A methionine on a strand of 2-phospho-L-lactate guanylyltransferase from Alphaproteobacteria marked this binding site, offering a flexible, nonpolar side chain between a helix and a charged loop. The binder was a nanobody of 118 residues. Every structure, and every gain, loss or tie described here, was computed rather than measured.

Target sequence: MKQVVIFARRPQLGRVKTRLARDIGPVEALRFYRSNLTGVTRRVSFGMAWQTWLCLTPDNAIFDKRLHLPAVGRLCQGGGDLGERMERCFARFKHKPVLIVGSDIPDISRSHIAAAFDALRSNELVFGPSRDGGYWLVGIAPGTRVGKIFNNVRWSTNNALEDTLNNIGSCTNVGMLDKLIDIDDGAAYTEWRGQSS

Starting nanobody: QVQLQESGGGLVQAGGSLRLSCAASGTTVSSNDIGWYRQAPGKEREFVATIFYVGVTRYADSVKGRFTISRDNAKNTVYLQMNSLKPEDTAVYYCAVTPQYSREPSYWGQGTQVTVSS

Predicted structure:
């Protein structure tokens, strides 16, 4: 069974989208984050041949009853950097096609998810590149070893995708999906709102 | 029709450098993932480097720090700068195009011979 895992932080004032909050205020940043998380989760989860999970931080967010989101279950991200958290998540589904998807990309559609799984039929790894030099999606085919591809990645820079790509062994096929925009600051937020009007 | 023409191969002494070029026609290098592959006599073809359509690059472990892939969109050309060459780099080098969403390269060049003497 195909698996989709949405990585998210508990929606909490002053705790989400802090860079965006500097430009538009913490209340608007929270409203955007909550609305986007709900929209992405609903679009991805509905009526498809895959299961959708929420992988949450902090760990006790899995008990938050205020999160009314359509997922088959909730997982803890656990400790460590983003790479360690993703590796742990992939290890739970090691014999299944698995996608990890960010919660900050308003334009994620069901067709993007379907295309990712289609690409995994021919590739061991697939990436959805984001404009900021990271990725909005990483997907792993069954039996692909995960742990080393996220080692020593510069998560706080625009090098995250390239660092990850260069950890991948030479015999591993890698697919590159459509580039999408994650909303991290006021400029990106304004641009996205202008496109949505 | 997509055509790829490699050039820049030759004989070079160990420790030397070469720059390979892959001139494309019938497609644009900026819209595709473009890679270099090599095949030594009696061996299977192996991955060397890729420049993805978004501009990020990836290298085989055996060439990291020594080889650099780049592209010039105006000339519709991809380059492989090969520094600190070793005898084990001796191979025929192929340029290949992988269209977006494709499993594997769809179009291959004819190849260019690189020979590194000790």
């Amino acid at each position: 069974m195909k698996q989709v895992v949405i990585f998210a932080r508990r929606p909490q004032l002053g705790r989400v989208k802090t860079r965006l909050a500097r430009d538009i205020g913490p209340v608007e940043a929270l409203r955007f984050y909550r609305s986007n998380l709900t929209g992405v989760t609903r679009r991805v989860s509905f009526g498809m041949a895959w299961q959708t999970w929420l992988c949450l931080t902090p760990d006790n967010a899995i008990f938050d009853k205020r999160l009314h989101l359509p997922a088959v279950g909730r997982l803890c991200q656990g400790g460590g950097d983003l790479g360690e958290r993703m590796e742990r998540c992939f290890a739970r589904f090691k014999h299944k096609p698995v996608l990890i998807v960010g919660s900050d990309i308003p334009d994620i559609s069901r067709s993007h998810i379907a295309a990712a799984f289609d690409a995994l039929r021919s590739n061991e790894l697939v990436f959805g590149p984001s404009r900021d030099g990271g990725y909005w999606l990483v997907g792993i085919a069954p039996g692909t070893r995960v742990g080393k591809i996220f080692n020593n990645v510069r998560w706080s820079t625009n090098n995250a995708l390239e660092d990850t790509l260069n950890n991948i062994g030479s015999c591993t096929n890698v697919g590159m999906l459509d580039k999408l925009i994650d909303i991290d600051d006021g400029a990106a937020y304004t641009e996205w709102r202008g496109q949505s009007s | 029709q997509v055509q790829l023409q490699e050039s820049g191969g030759g004989l070079v002494q160990a420790g030397g450098s070469l720059r390979l070029s892959c001139a494309a026609s019938g497609t644009t290098v900026s819209s595709n993932d473009i890679g270099w592959y090599r095949q030594a006599p009696g061996k299977e073809r192996e991955f060397v480097a890729t420049i993805f359509y978004v501009g990020v690059t990836r290298y085989a472990d055996s060439v990291k720090g020594r080889f650099t892939i780049s592209r010039d969109n105006a000339k519709n050309t991809v380059y492989l700068q090969m520094n600190s060459l070793k005898p084990e780099d001796t191979a025929v080098y192929y340029c290949a195009v992988t269209p977006q969403y494709s499993r594997e390269p769809s179009y291959w060049g004819q190849g260019t011979q690189v020979t590194v003497s000790s």

Residues are numbered sequentially along each chain, not by an antibody convention. The methionine was the target's M176, and the nanobody's F52 and Y53, in the CDR2 loop, lay against it. Each candidate was made from the working design, the best so far, and compared with it.

## Candidate 1: T57Q and R103Q

Modelling indicated that T57Q in CDR2, with R103Q in CDR3, weakened the interface. T57 had hydrogen-bonded to the target's helical residues E162 and N166, whereas the longer glutamine only grazed N166, and the binder's Y59 lost its backbone bond there too. Q103 added hydrogen bonds to the target's S122 and D118 backbone, apparently without compensating.

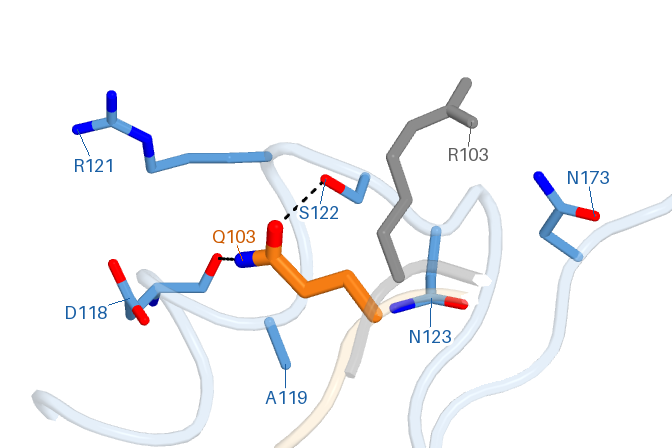
R103Q near the target's D118 and S122, with the old side chain gray, the new one orange and target residues blue. In every panel, a dashed line is a polar contact in that particular model; the text counts only contacts that most of the models share.

## Candidate 2: R58M and R103T

R58M in CDR2, with R103T, made a poorer predicted binder. R58 had rested on the target's L165 and I168 while bonding to the backbone of G169 and T172. Methionine, which cannot donate such bonds, lay against V174 instead, and the binder's T57 lost its backbone bonds to the helix. T103 kept the contact with the target's S122, suggesting that the damage lay in CDR2.

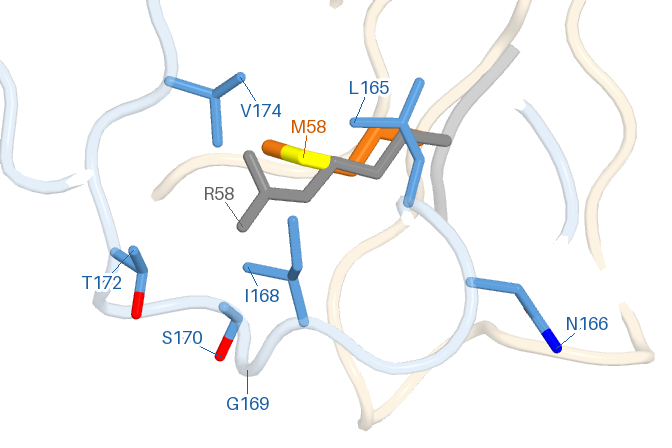
R58M beside the target's L165, I168, G169, T172 and V174.

## Candidate 3: Y53W

For Y53W, binding was expected to be far weaker than the working design's. The tyrosine had covered the target's M176 and hydrogen-bonded to the backbone of L177 and K179. With tryptophan, no reliable placement emerged. The larger ring, lacking a hydroxyl, probably could not reproduce that fit.

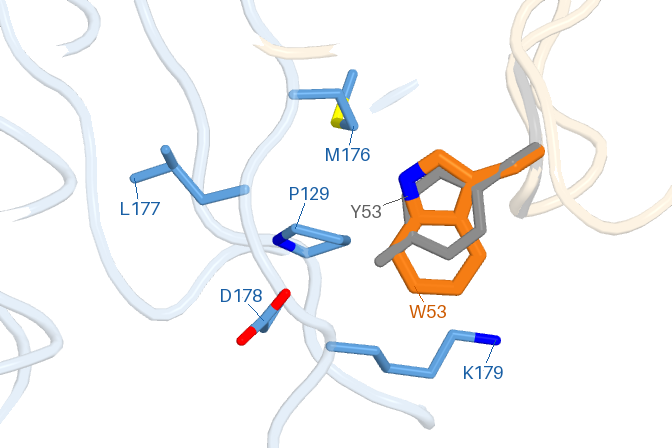
Y53W with the target's M176, L177 and K179.

## Candidate 4: Y101T

Y101T in CDR3 strengthened the modelled interface. The tyrosine had touched the target's L177 and hydrogen-bonded to D178, yet threonine made no lasting contact. The binder's R103 exchanged its packing against S122 for contact with A119 and a backbone bond to N123. Removing the ring may have let the loop settle more favorably. This became the working design.

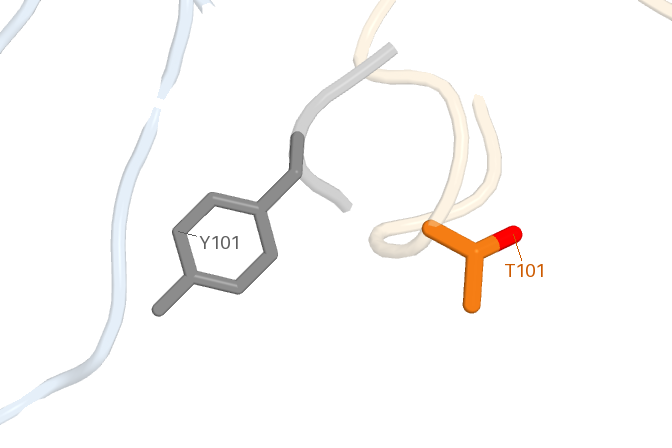
Y101T, with the old binder laid onto the new pose and no target residue close enough to draw.

## Candidate 5: D33V and R103Y

D33V in CDR1, with R103Y, made a much poorer predicted binder. D33 had only brushed the target's M176, while R103 had engaged A119, L177 and N123. The candidate had no trustworthy pose, so neither the branched valine nor the rigid tyrosine could be singled out.

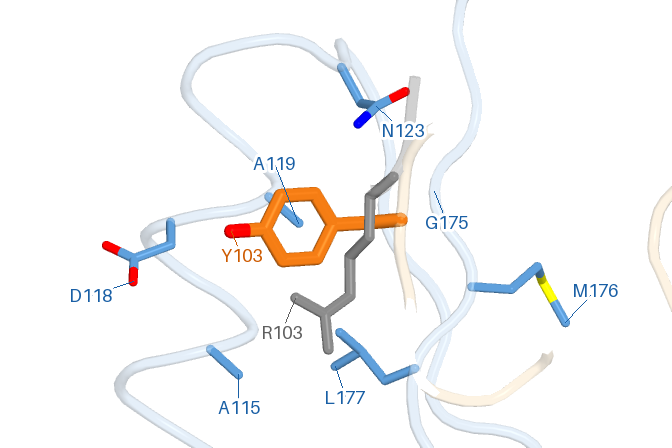
R103Y near the target's A119, N123 and L177.

## Candidate 6: Y53F, R103M and E104S

With Y53F, R103M and E104S, expected binding fell sharply, and the complex could not be placed with confidence. Phenylalanine lacked the hydroxyl with which Y53 could bond to the target's backbone. The CDR3 mutations also removed the charges of R103 and of E104, which had scarcely reached the target's S122. Any of these could have contributed.

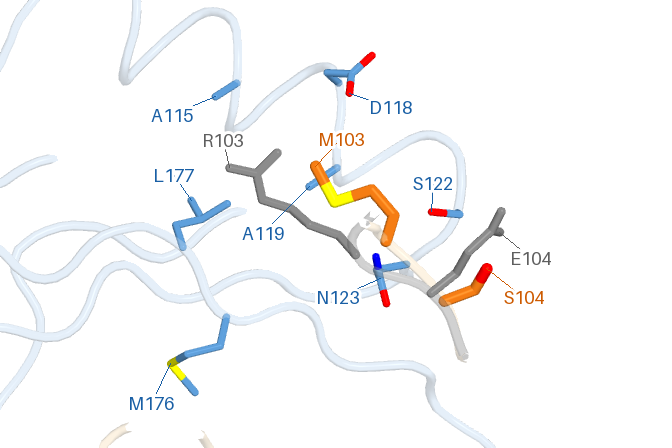
R103M and E104S, laid onto the earlier design's pose, near the target's A119, S122 and N123.

## Candidate 7: D33H and S102K

The model found that D33H, with S102K in CDR3, greatly weakened the interface. Histidine sat more fully against the target's M176 than aspartate had, while lysine gave up serine's faint contact with S122. The binder's F52 lost V174, and R103 returned to S122, losing its backbone bond to N123. These modest shifts did not readily explain so large a drop.

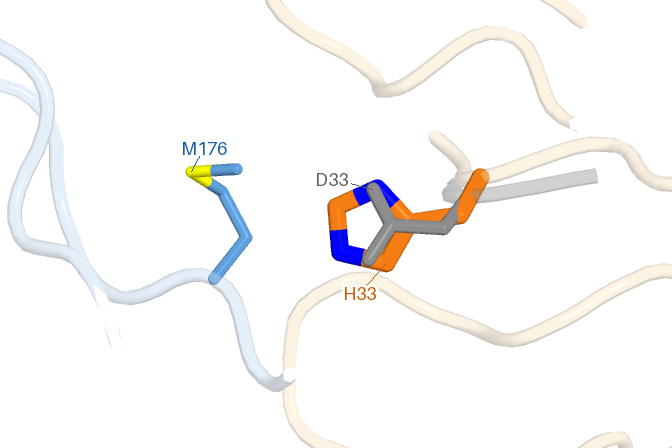
D33H beside the target's M176.

## Candidate 8: F52I and V54T

F52I and V54T, both in CDR2, made a far poorer predicted binder, with no dependable pose. F52 had spanned the target's L165, V174 and M176, and V54 had leaned on P129 and K179. Isoleucine removed a broad ring and threonine introduced a hydroxyl, so both plausibly disturbed nonpolar packing.

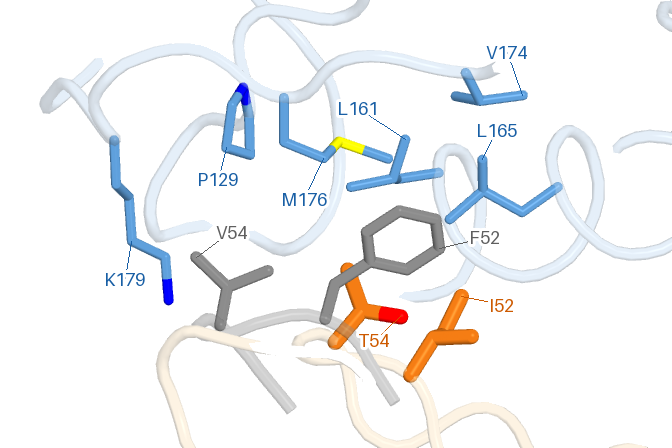
F52I and V54T among the target's P129, L165, V174, M176 and K179.

## Candidate 9: T57Q, R58F and R103L

For T57Q, R58F and R103L, binding was expected to be much weaker. The nanobody moved to a different pose, with F58 against the target's W50, F117 and nearby residues, L103 against R42 and P70, and Q57 just reaching D118. The new hydrophobic contacts apparently could not replace the hydrogen bonds that had located CDR2.

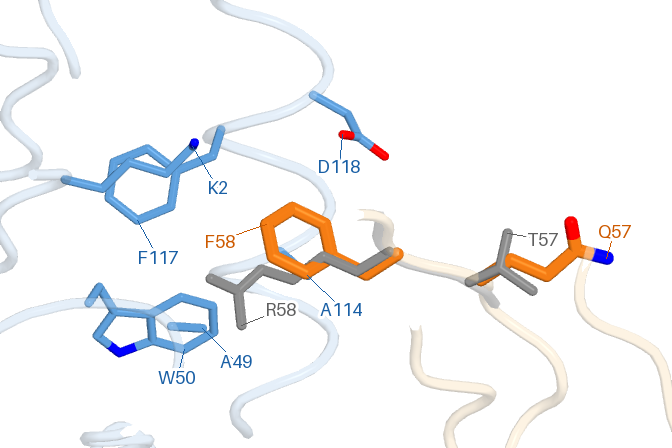
R58F and T57Q near the target's W50, F117 and D118, with the old binder laid onto the new pose.

## Candidate 10: D33S, R58I and Y59S

Together, D33S, R58I and Y59S severely weakened the modelled interface and left the pose uncertain. D33 had been marginal, and Y59 had bonded to the target's N166 through its backbone, which serine retains. Isoleucine could not supply R58's bonds to G169 and T172, making it a likely contributor, though this was not isolated.

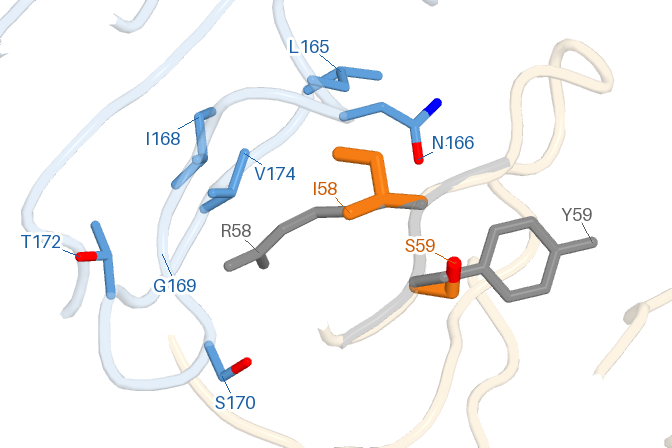
R58I and Y59S, laid onto the earlier design's pose, near the target's N166, G169 and T172.

## Candidate 11: F52S and Y53F

F52S with Y53F made a much poorer predicted binder, for which no convincing pose was found. Both residues had covered the target's M176. One lost the ring that also reached L165 and V174, and the other lost the hydroxyl suited to the backbone of L177 and K179.

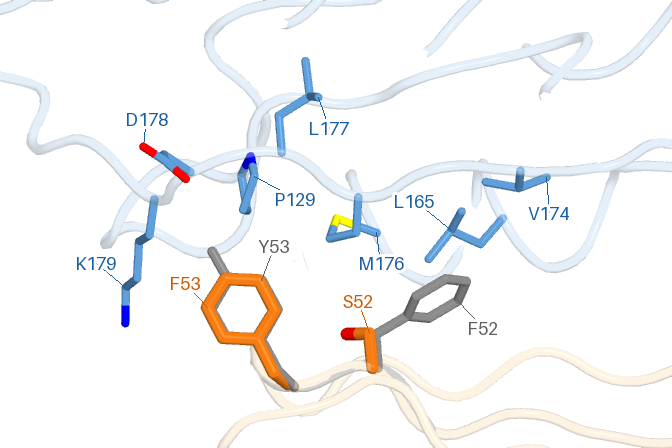
F52S and Y53F, laid onto the earlier design's pose, around the target's L165, M176, L177 and K179.

## Candidate 12: T98R and Q100R

With T98R and Q100R in CDR3, binding was expected to be stronger. T98 had made no persistent contact, but R98 hydrogen-bonded to the target's N123 and V174 backbone. Q100 had skimmed M176 and L177, whereas R100 bonded to their backbone and formed a salt bridge with D178. Long, positive donors appeared to suit these backbone oxygens and the acidic side chain.

The binder's T101 took over R103's contacts with A119 and N123, R103 bonded to the S122 backbone, and R58 slipped off L165. Both mutations entered the working design.

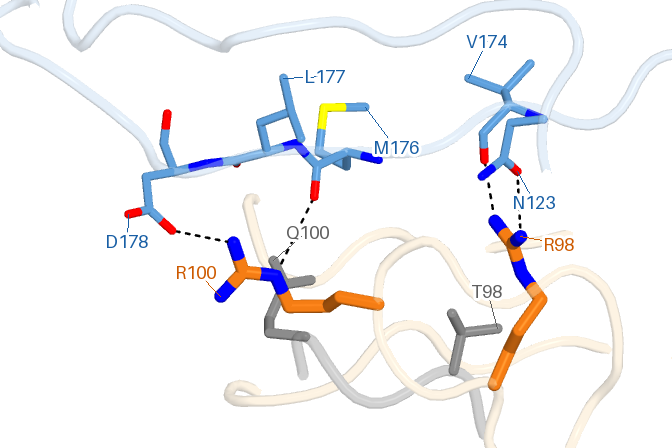
T98R and Q100R with the target's N123, V174, M176, L177 and D178.

## Candidate 13: F52L and R58E

In the model, F52L with R58E weakened the interface drastically, and no credible pose remained. Leucine offered less surface than phenylalanine to the target's L165, V174 and M176. Glutamate put a negative acceptor where arginine had donated bonds to the backbone of G169 and T172. Either mutation might have been responsible.

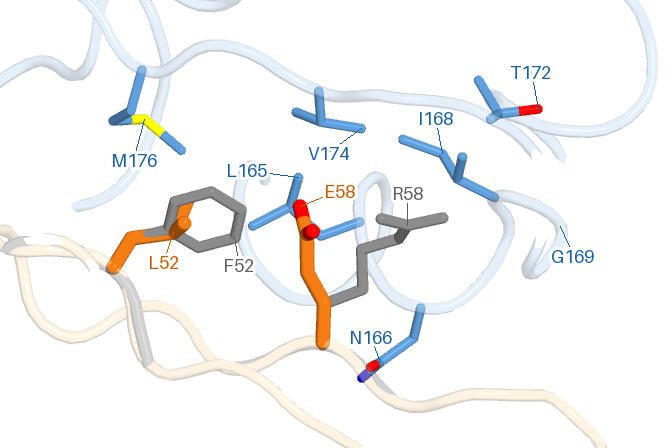
F52L and R58E, laid onto the earlier design's pose, near the target's L165, G169, T172 and M176.

## Candidate 14: D33A, F52Y and P99E

D33A, F52Y and the CDR3 mutation P99E made a better predicted binder. Y52 kept a ring against the target's L165 and M176, though it lost V174. A33 gave up a slight touch on M176, and position 99 had no regular contact before or after.

Elsewhere, the binder's R58 regained L165, and Y59 and framework residue K64 engaged N166, while D61 lost a backbone bond to S170. The benefit may have been indirect and could not be assigned to one mutation. All three were carried forward.

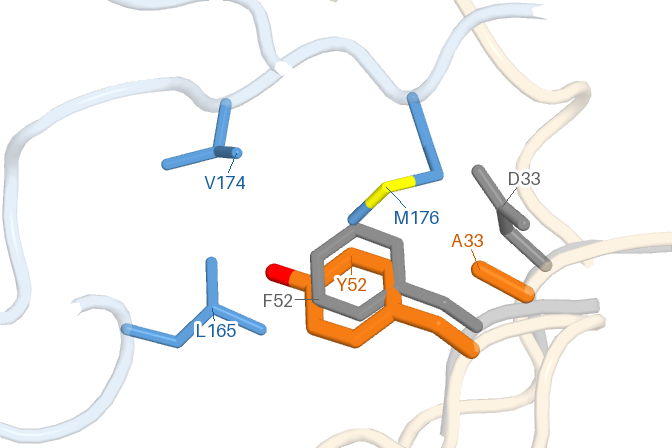
F52Y and D33A beside the target's L165, V174 and M176.

## Candidate 15: Y52S

For Y52S, expected binding was far below the working design's, and the pose became unreliable. Serine kept a hydroxyl but could not cover the target's L165 and M176. This lone mutation suggested that the ring mattered, in keeping with the earlier serine, isoleucine and leucine candidates.

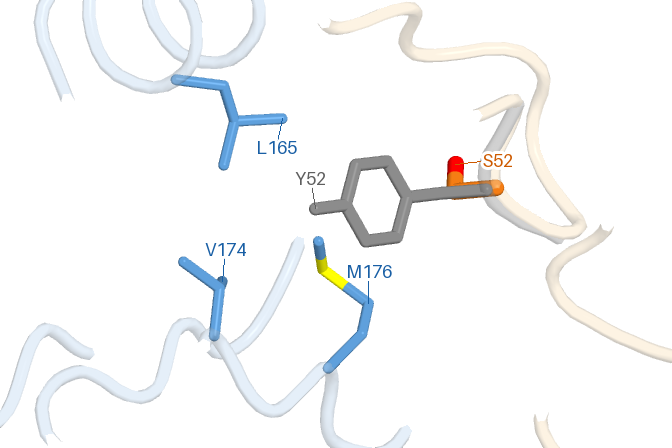
Y52S, laid onto the earlier design's pose, near the target's L165, V174 and M176.

## Candidate 16: Y53H and R98T

Y53H with R98T greatly weakened the predicted interface. The shorter histidine still met the target's M176 and bonded to the L177 backbone, but missed K179. T98 lost arginine's bond to the V174 backbone, and the binder's R103 lost its backbone bond to N173. With both loops altered, the cost could not be divided between them.

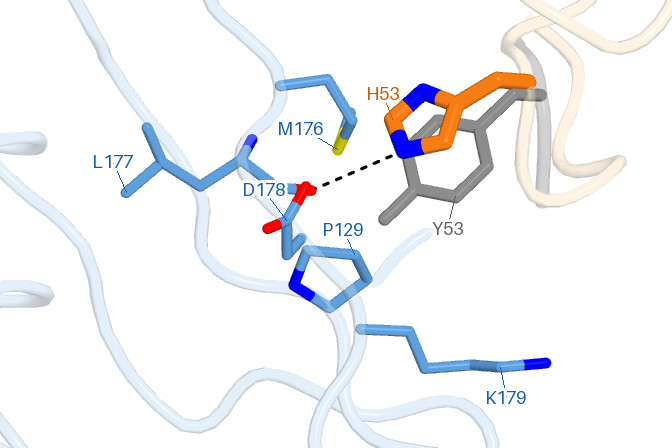
Y53H with the target's M176, L177 and K179.

## The final design and what the target favored

Candidate 14 was the best overall, carrying D33A, F52Y, T98R, P99E, Q100R and Y101T. Its interface was modelled with confidence, and its predicted binding was far better than the starting design's.

Final nanobody: QVQLQESGGGLVQAGGSLRLSCAASGTTVSSNAIGWYRQAPGKEREFVATIYYVGVTRYADSVKGRFTISRDNAKNTVYLQMNSLKPEDTAVYYCAVRERTSREPSYWGQGTQVTVSS

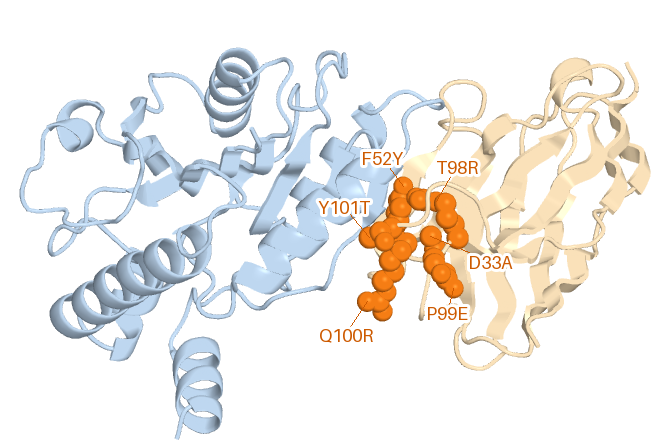
The final complex, with the target pale blue, the binder pale orange and side chains that differ from the start as orange spheres.

The predictions favored a CDR2 with phenylalanine or tyrosine at 52 and tyrosine at 53, covering the target's L165 and M176 and bonding to the backbone beyond. The best designs also kept valines at 54 and 56 for packing, a compact T57 against the target's E162 and N166, and R58 as a donor to the backbone of G169 and T172.

In CDR3, they favored threonine over tyrosine at 101, and arginines together at 98 and 100, facing the target's V174 backbone and D178. R103 ended in a salt bridge with the target's E124. Every candidate that replaced R58 or R103 fared worse, although always with other mutations present.

The predictions argued against removing the ring at 52, substituting Y53 even with another aromatic residue, or trading the binder's hydrogen bonds to the target's backbone for nonpolar contact alone.